The binder covers a mostly helical face of a peptidylprolyl isomerase from Desulfobacterales. On this face a tryptophan, a phenylalanine and isoleucines offer nonpolar surface, interspersed with aspartates, histidines and side-chain amides.

Target sequence: MSTNFQIQFKKSNGNLHIQIKGDFDGSSAWELINLIHDKYDGKGRVFIDTRNLGEIHPFGCNIFQCQLNPRILPADRLCFEGEKGFEIAPRNSRVIVASEKVHCRCNGNCEGCPCTGKRNKFGNVTNKKA

Starting binder, a 73-residue minibinder: PNFNSSEEYIRALEEYMEELFKEYGFSEKDREEFRKIYREVKEANGDPITEEDYQEYKKAFRGMLKFILRRRQ

Predicted starting complex, target first:
């Protein structure tokens, strides 16, 4: 089956911005890794917009997390945008989820937070490390 | 066959890897790098390997080929 994965990028203000959409599997993981290794210049941050992804395969997440070279892109410079970023993000990277008025302004105990999708630690963070 | 499904899938993946090495004319260095990446991916994914895993591995091998070939340029 052909992948429906698509990837676009641009450089802006010293940062690399990547948008990915479609299904994320092992082939997708390699495309993303190759793009980062080819286009990231060693300075600034990499922002990966995950909001248009469909199905995410754990196999692809495992590849991305184990094969992205930390000497090329240290995890603390890597930021994911959207809740699906929690599935893909390597340790010590950040996942930015616009709460968008979900209003879960918890300080660590908001168990009843109405946030959807993957559970982040308190159900309502706008910027969280994976 | 008979088998142990995970062991049979692993054997099939290794045979497929060898076919790819011949098809693309991989040097010993490229083969060694490919095998290293394969071992790392296998460790991250874990055992036992199912048929679904087997299909995912085959798709990933195509991406790994591109990764290695790009680095040769």
């Amino acid at each position: 089956m052909s992948t429906n994965f698509q990837i676009q990028f641009k450089k802006s203000n010293g940062n690399l911005h990547i948008q990915i959409k479609g299904d994320f599997d092992g082939s997708s993981a390699w495309e993303l890794i190759n793009l980062i290794h080819d286009k990231y210049d060693g300075k600034g941050r990499v922002f990966i917009d995950t909001r248009n992804l469909g199905e995410i395969h754990p196999f692809g997440c495992n590849i991305f997390q184990c094969q992205l070279n930390p000497r090329i892109l240290p995890a603390d410079r890597l930021c994911f945008e959207g809740e699906k970023g929690f599935e893909i993000a390597p340790r010590n990277s950040r996942v930015i989820v616009a709460s968008e008025k979900v209003h879960c302004r918890c300080n660590g105990n908001c168990e009843g937070c109405p946030c959807t999708g993957k559970r982040n630690k308190f159900g309502n963070v706008t910027n969280k490390k994976a | 066959p008979n088998f142990n499904s995970s062991e049979e899938y692993i054997r099939a993946l290794e045979e497929y890897m060898e076919e790819l090495f011949k098809e693309y004319g991989f040097s010993e260095k490229d083969r060694e790098e490919f095998r290293k990446i394969y071992r790392e991916v296998k460790e991250a994914n874990g055992d036992p390997i199912t048929e679904e895993d087997y299909q995912e591995y085959k798709k990933a091998f195509r991406g790994m080929l591109k990764f290695i070939l790009r680095r040769r340029q």

Nothing here is measured: all structures and effects on binding are computed.

At the start, binder helix 2 lies against target Trp30, Phe59, Ile63, Cys66 and Gln67. Helix 3 shares target Trp30 and Phe59, and also reaches target Asp25, His57, Asn34, His37 and Asp38. Every substitution is in the binder, and each trial is built on, and compared with, the best design so far.

Problem 1. Is the variant with Glu56 to Tyr and Tyr57 to Phe predicted to bind the target more tightly than the starting design?

Solution. No; predicted binding is far weaker. Both original helix 3 residues touch target Phe59, and Glu56 hydrogen-bonds to target His57, though it sits near the like charge of target Asp25. The variant cannot be placed reliably, so its contacts are unknown, and neither substitution can be blamed alone.

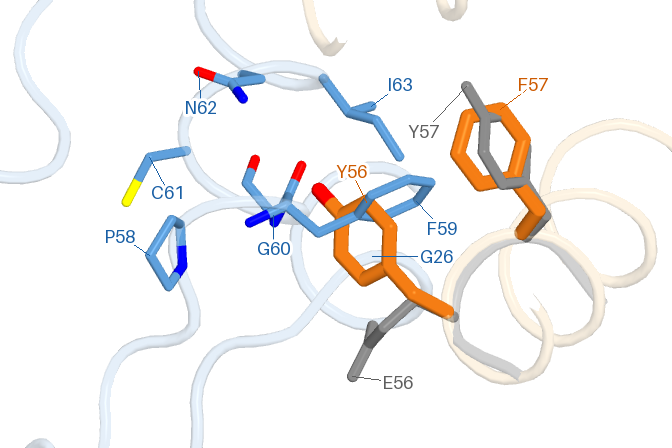
Glu56 to Tyr and Tyr57 to Phe, overlaid on the earlier pose, with old side chains gray, new ones orange and target residues, including Phe59, blue. Here and below, any dashes link polar atoms that lie close in one sampled model; a bond that most other predictions lack is treated as absent in the text.

Problem 2. Are Glu40 to Gln and Asn45 to Leu likely to make the binder stickier toward the target?

Solution. No, it is predicted to be much less sticky. On helix 2, Glu40 hydrogen-bonds to target Gln67 and Asn45 rests against target Phe59. With a charge gone at one position and an amide at the other, no dependable binding arrangement emerges.

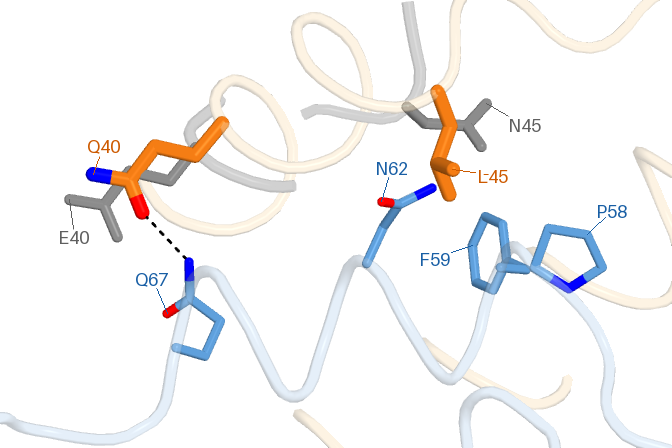
Glu40 to Gln and Asn45 to Leu, with target Phe59, Asn62 and Gln67.

Problem 3. Is Glu40 to Thr likely to be harmful to binding?

Solution. Yes, harm is predicted, and the binder's placement becomes uncertain. Threonine can form hydrogen bonds, but it may be too short to reach target Gln67 as glutamate does, and it is less suited to a helix.

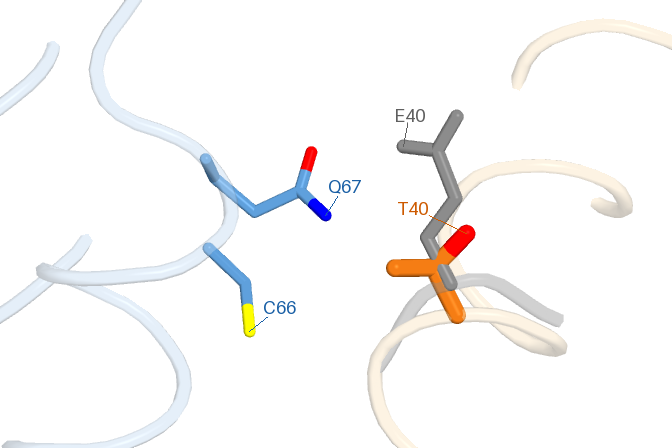
Glu40 to Thr, with target Cys66 and Gln67.

Problem 4. Is Ile37 to Phe harmful or helpful?

Solution. Very harmful, by prediction. Ile37, on helix 2, fits against target Trp30 and Gln67. The variant has no trustworthy pose, but a larger, rigid ring plausibly crowds this spot.

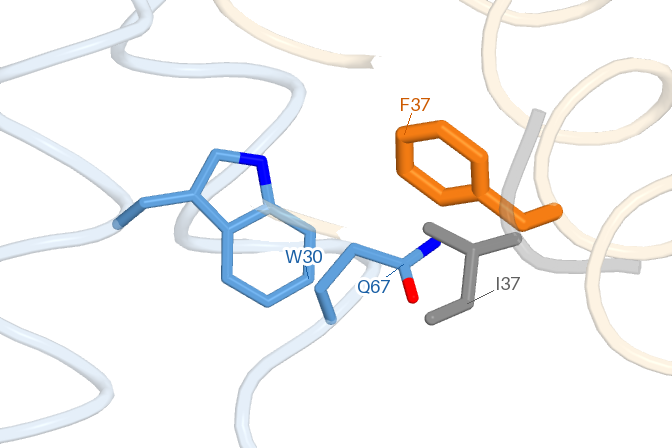
Ile37 to Phe, with target Trp30 and Gln67.

Problem 5. Is the Val41 to Ile variant predicted to bind more tightly?

Solution. Yes, modelled binding is tighter. On helix 2, valine touches target Phe59, Ile63 and Gln67, whereas isoleucine touches target Trp30 and Ile63. Binder Asn45 also gains packing and a hydrogen bond with target Asn62. The extra carbon may settle the helix better on this nonpolar patch. Ile41 is carried forward.

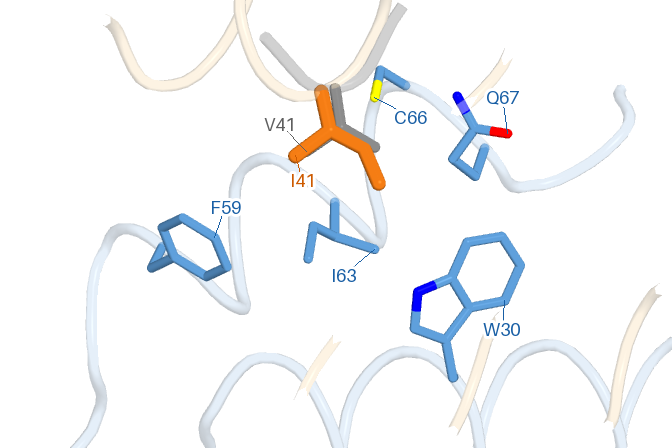
Val41 to Ile, with target Trp30, Phe59 and Ile63.

Problem 6. Is Phe67 to Tyr likely to make the binder stickier?

Solution. No, predicted binding is about the same. Either ring on helix 3 lies against target Trp30, and the added hydroxyl finds no evident partner. Phe67 stays.

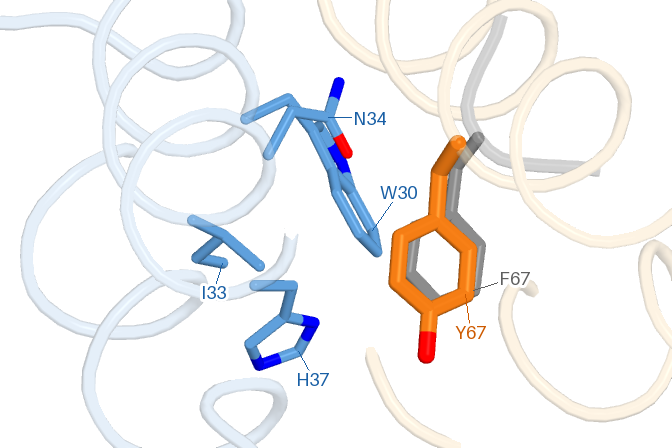
Phe67 to Tyr, with target Trp30, Ile33 and His37.

Problem 7. Are Ile10 to Asp and Ala60 to Ser likely to harm binding?

Solution. No, a benefit is predicted. On helix 3, Ala60 touches target Phe59, while serine sits against target Gly26. Binder Phe67 also picks up target Ile33 and His37. Position 10, on helix 1, has no lasting target contact in either form, so serine is the likelier cause, though this trial cannot separate them. Both are kept.

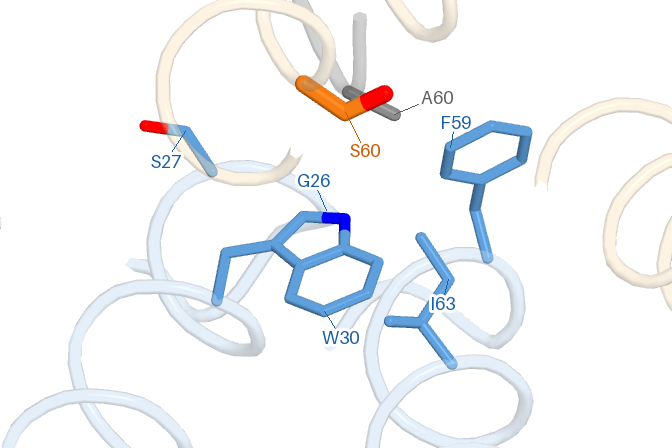
Ala60 to Ser, with target Gly26 and Phe59.

Problem 8. Are Glu56 to Arg and Ser60 to Val harmful or helpful together?

Solution. Strongly harmful, the prediction suggests. Arg56 keeps the contact with target Phe59 but lacks glutamate's hydrogen bond to target His57. Valine meets target Trp30, Phe59 and Ile63 as well as Gly26. Elsewhere, binder Asn45 loses a hydrogen bond to the backbone of target Phe59, and binder Phe67 and Arg70 leave target Ile33 and Asn34, respectively. Valine may act as a wedge, gaining local contacts at the expense of distant ones.

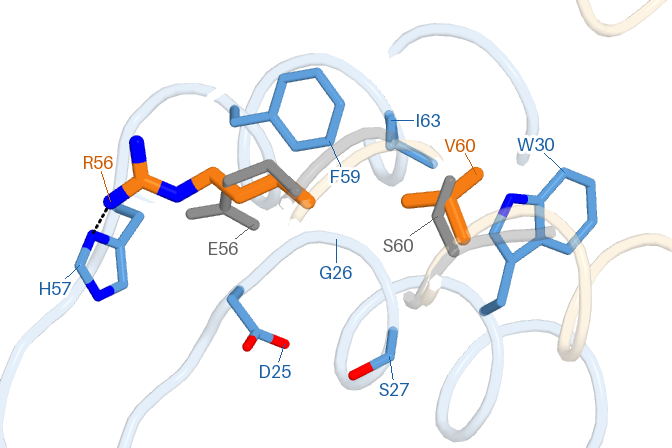
Glu56 to Arg and Ser60 to Val, with target Asp25, Gly26, His57 and Phe59.

Problem 9. With Lys59 to Ile and Phe67 to Lys, is the binder expected to bind more tightly?

Solution. No; computed binding is much weaker. On helix 3, Lys59's salt bridge to target Asp25 gives way to an isoleucine contact with target Ser27. Lys67 still touches target Trp30 but misses target Ile33 and His37, which the ring covers. Either loss could be costly.

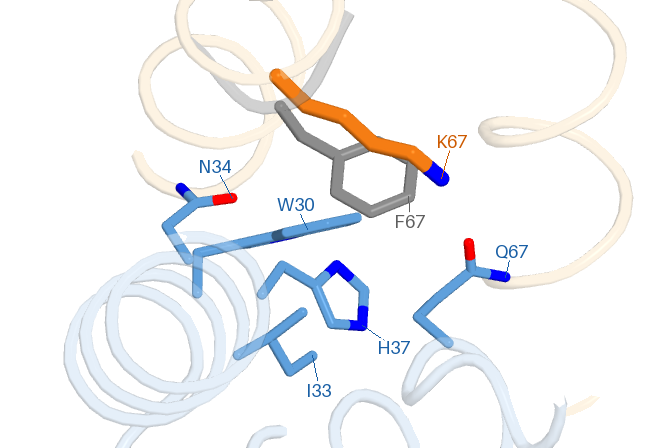
Phe67 to Lys, with target Trp30, Ile33 and His37.

Problem 10. Are Ile41 to Val and Ala44 to Trp likely to make the binder stickier?

Solution. No, it is expected to be far less sticky. Position 41 trades target Trp30 for Phe59. Further along helix 2, Ala44's backbone hydrogen bond to target Asn62 is replaced by tryptophan packing against target Asn62 and Cys66. Binder Asn45 loses its bond to the target backbone, and binder Arg70 leaves target Asn34. The bulky indole may prop the helix away.

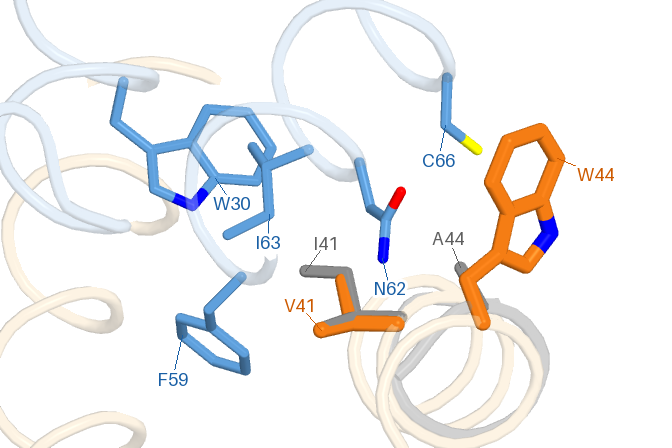
Ile41 to Val and Ala44 to Trp, with target Phe59, Asn62 and Cys66.

Problem 11. Is Asp30 to Glu likely to be harmful to binding?

Solution. No, it is predicted to be neutral. This helix 2 position keeps its charge, and neither side chain consistently reaches the target. Asp30 stays.

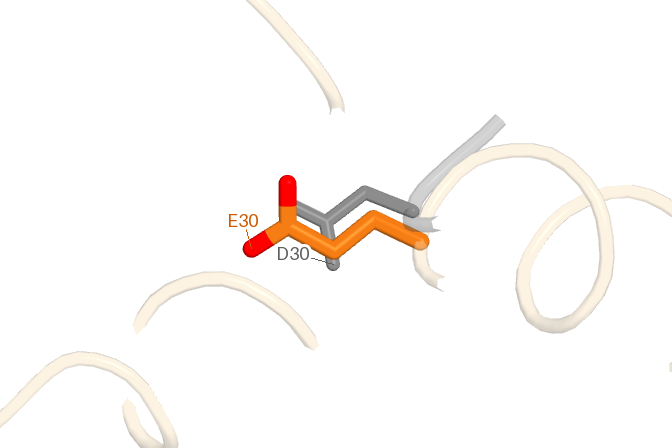
Asp30 to Glu, with no target residue near enough to show.

Problem 12. Is pairing Ile41 to Val with Tyr54 to Phe harmful or helpful?

Solution. Neither, as modelled. Valine keeps target Ile63 but loses target Trp30, and position 54 on helix 3 has no stable target contact either way. The contacts do not explain why valine is tolerated here after trial 5 favors isoleucine. Neither substitution is adopted.

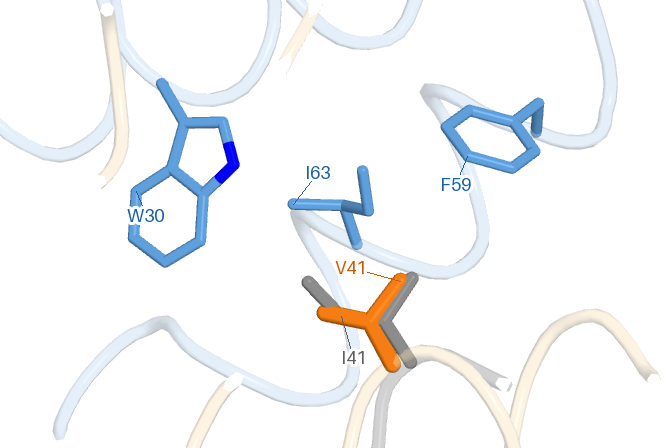
Ile41 to Val, with target Trp30, Phe59 and Ile63.

Problem 13. Is the variant with Tyr57 to Phe and Phe67 to Val predicted to bind more tightly?

Solution. No; predicted binding is weaker. Position 57 still leans on target Phe59, but Val67 retains only target Trp30, giving up target Ile33 and His37. Binder Asn45 also loses its bond to the target backbone. Position 67 probably needs a ring's reach, although the missing hydroxyl at 57 may contribute.

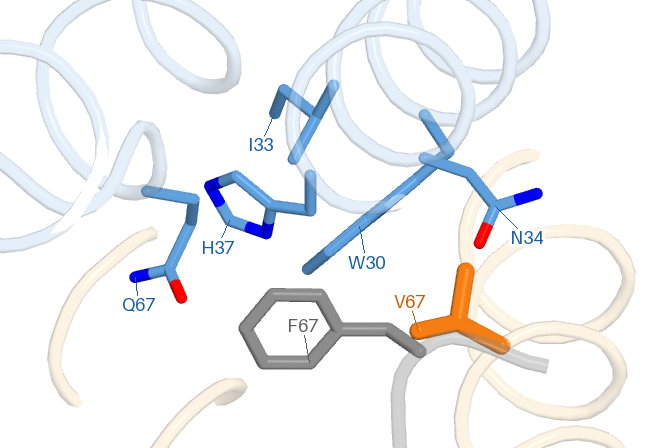
Phe67 to Val, with target Trp30, Ile33 and His37.

Problem 14. Are Glu56 to Arg and Lys59 to Arg likely to make the binder stickier?

Solution. Yes, it is predicted to be stickier. Arg56 replaces a like-charge encounter with a salt bridge to target Asp25, while still hydrogen-bonding to target His57 and touching target Phe59. Arg59 preserves lysine's bridge to the same aspartate. Binder Ile41 gains target Phe59, though binder Asn45 loses its bond to that residue's backbone. Better charge matching probably explains the gain. In trial 8, Arg56 forms no such bridge, so its value seems to depend on its neighbours. Both arginines are carried forward.

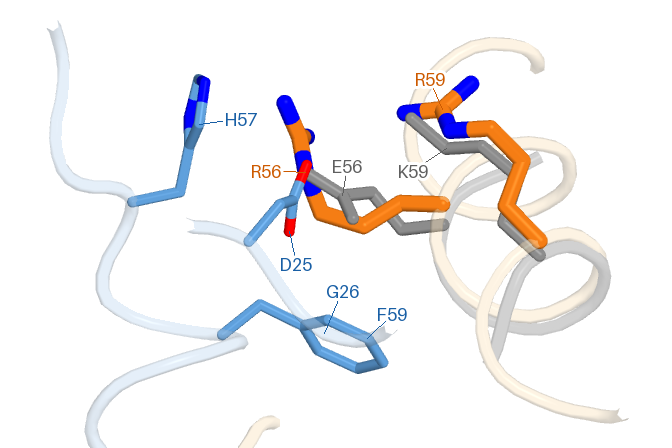
Glu56 to Arg and Lys59 to Arg, with target Asp25, His57 and Phe59.

Problem 15. Are Arg56 to Met and Lys66 to Arg likely to harm binding?

Solution. Yes, they are expected to harm it. Methionine keeps target Phe59 but forfeits the salt bridge to target Asp25 and the hydrogen bond to target His57. Position 66, on helix 3, only grazes target Asn34 in either form, which points to position 56 as the likelier cause.

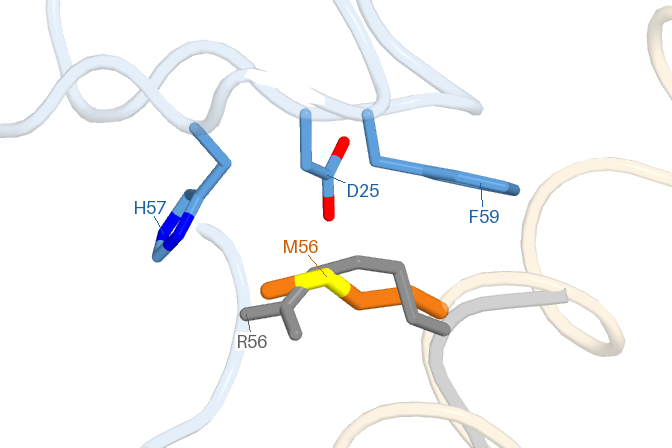
Arg56 to Met, with target Asp25, His57 and Phe59.

Problem 16. Is Ser60 to Ala harmful or helpful?

Solution. Harmful, according to the prediction. Alanine keeps target Gly26 and even adds target Phe59, so the contacts do not account for the loss. This reversal does isolate position 60, supporting a role for serine in the gain of trial 7.

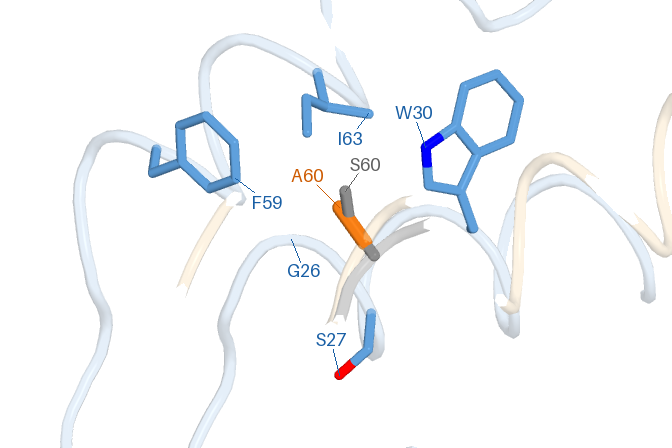
Ser60 to Ala, with target Gly26 and Phe59.

Problem 17. With Ile41 to Phe and Phe67 to Gln, is tighter binding expected?

Solution. No; modelled binding is far weaker. Ile41 nestles against target Phe59 and Ile63, and Phe67 spans target Trp30, Ile33 and His37, but the variant has no credible placement. Crowding at 41, lost aromatic surface at 67, or both could be responsible.

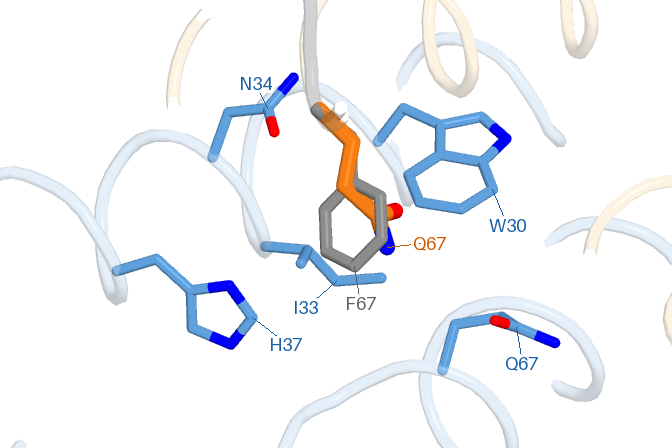
Phe67 to Gln, overlaid on the earlier pose, with target Trp30, Ile33 and His37.

Problem 18. Are Ile41 to Val and Arg56 to Met likely to make the binder stickier?

Solution. No, it is predicted to be less sticky. Valine maintains contact with target Phe59 and Ile63. Methionine touches target His57 and Phe59 but makes neither arginine's hydrogen bond nor its bridge to target Asp25. As in trial 15, packing alone seems a poor replacement, though valine may share the blame.

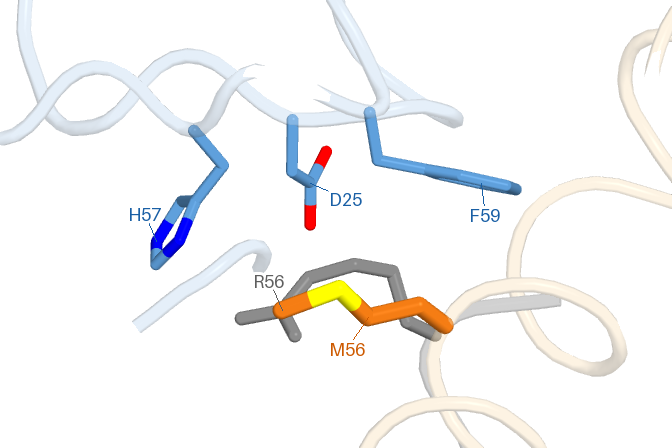
Arg56 to Met, with target Asp25, His57 and Phe59.

Problem 19. Are Ile41 to Lys and Arg70 to Gln likely to be harmful to binding?

Solution. Yes, severe harm is predicted. The binder adopts a different pose. Position 41 abandons target Phe59 and Ile63, and the lysine hydrogen-bonds to the backbone of target Ser2 and touches target Thr3. On helix 3, position 70 leaves target His37 and Asp38 to hydrogen-bond with target Trp30 and touch target Ile63. The cost of burying a charge in the nonpolar patch may drive this move.

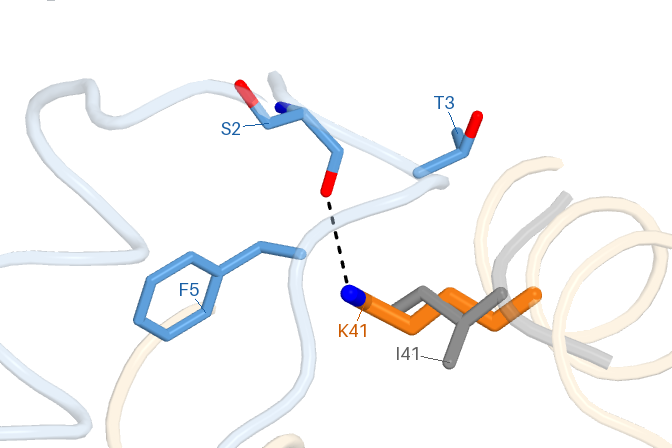
Ile41 to Lys, with the old binder overlaid on the new pose beside target Ser2, Thr3 and Phe5.

The best design overall comes from trial 14. It carries Ile10 to Asp, Val41 to Ile, Glu56 to Arg, Lys59 to Arg and Ala60 to Ser. Its interface is modelled with confidence, and it is predicted to bind far better than the start.

Final sequence: PNFNSSEEYDRALEEYMEELFKEYGFSEKDREEFRKIYREIKEANGDPITEEDYQRYKRSFRGMLKFILRRRQ

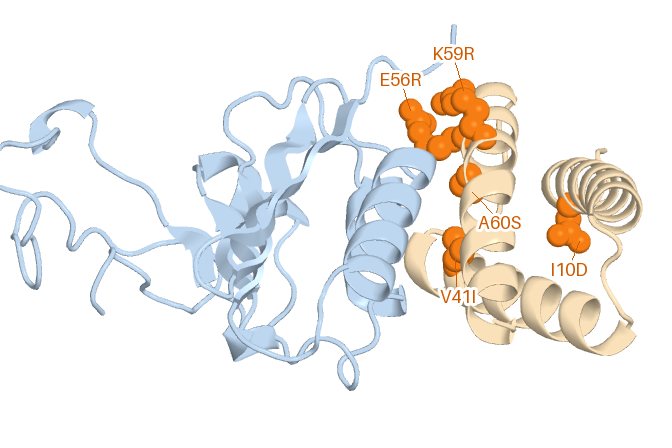
The final complex, with the target pale blue, the binder pale orange and side chains that differ from the start as orange spheres.

The predictions favor a closely fitted nonpolar centre. On helix 2, that means medium aliphatic side chains: Ile37 against target Trp30, and Ile41 against target Phe59 and Ile63. On helix 3, Tyr57 meets target Phe59, Met64 meets target Trp30, and Phe67 covers target Trp30, Ile33 and His37, with tyrosine doing about as well there. Position 60, beside target Gly26, appears to need a small residue, with serine preferred to alanine.

Around that centre, they favor matched polar partners: binder Arg56 and Arg59 for target Asp25, binder Glu40 for target Gln67, and binder Asn45 for target Asn62, with binder Arg70 lying against target His37 and Asp38. Single substitutions argue against phenylalanine at 37 and threonine at 40. Paired substitutions suggest, less firmly, avoiding bulk at 44 or 60, a ring or charge at 41, nonaromatic residues at 67, and uncharged ones at 56 or 59.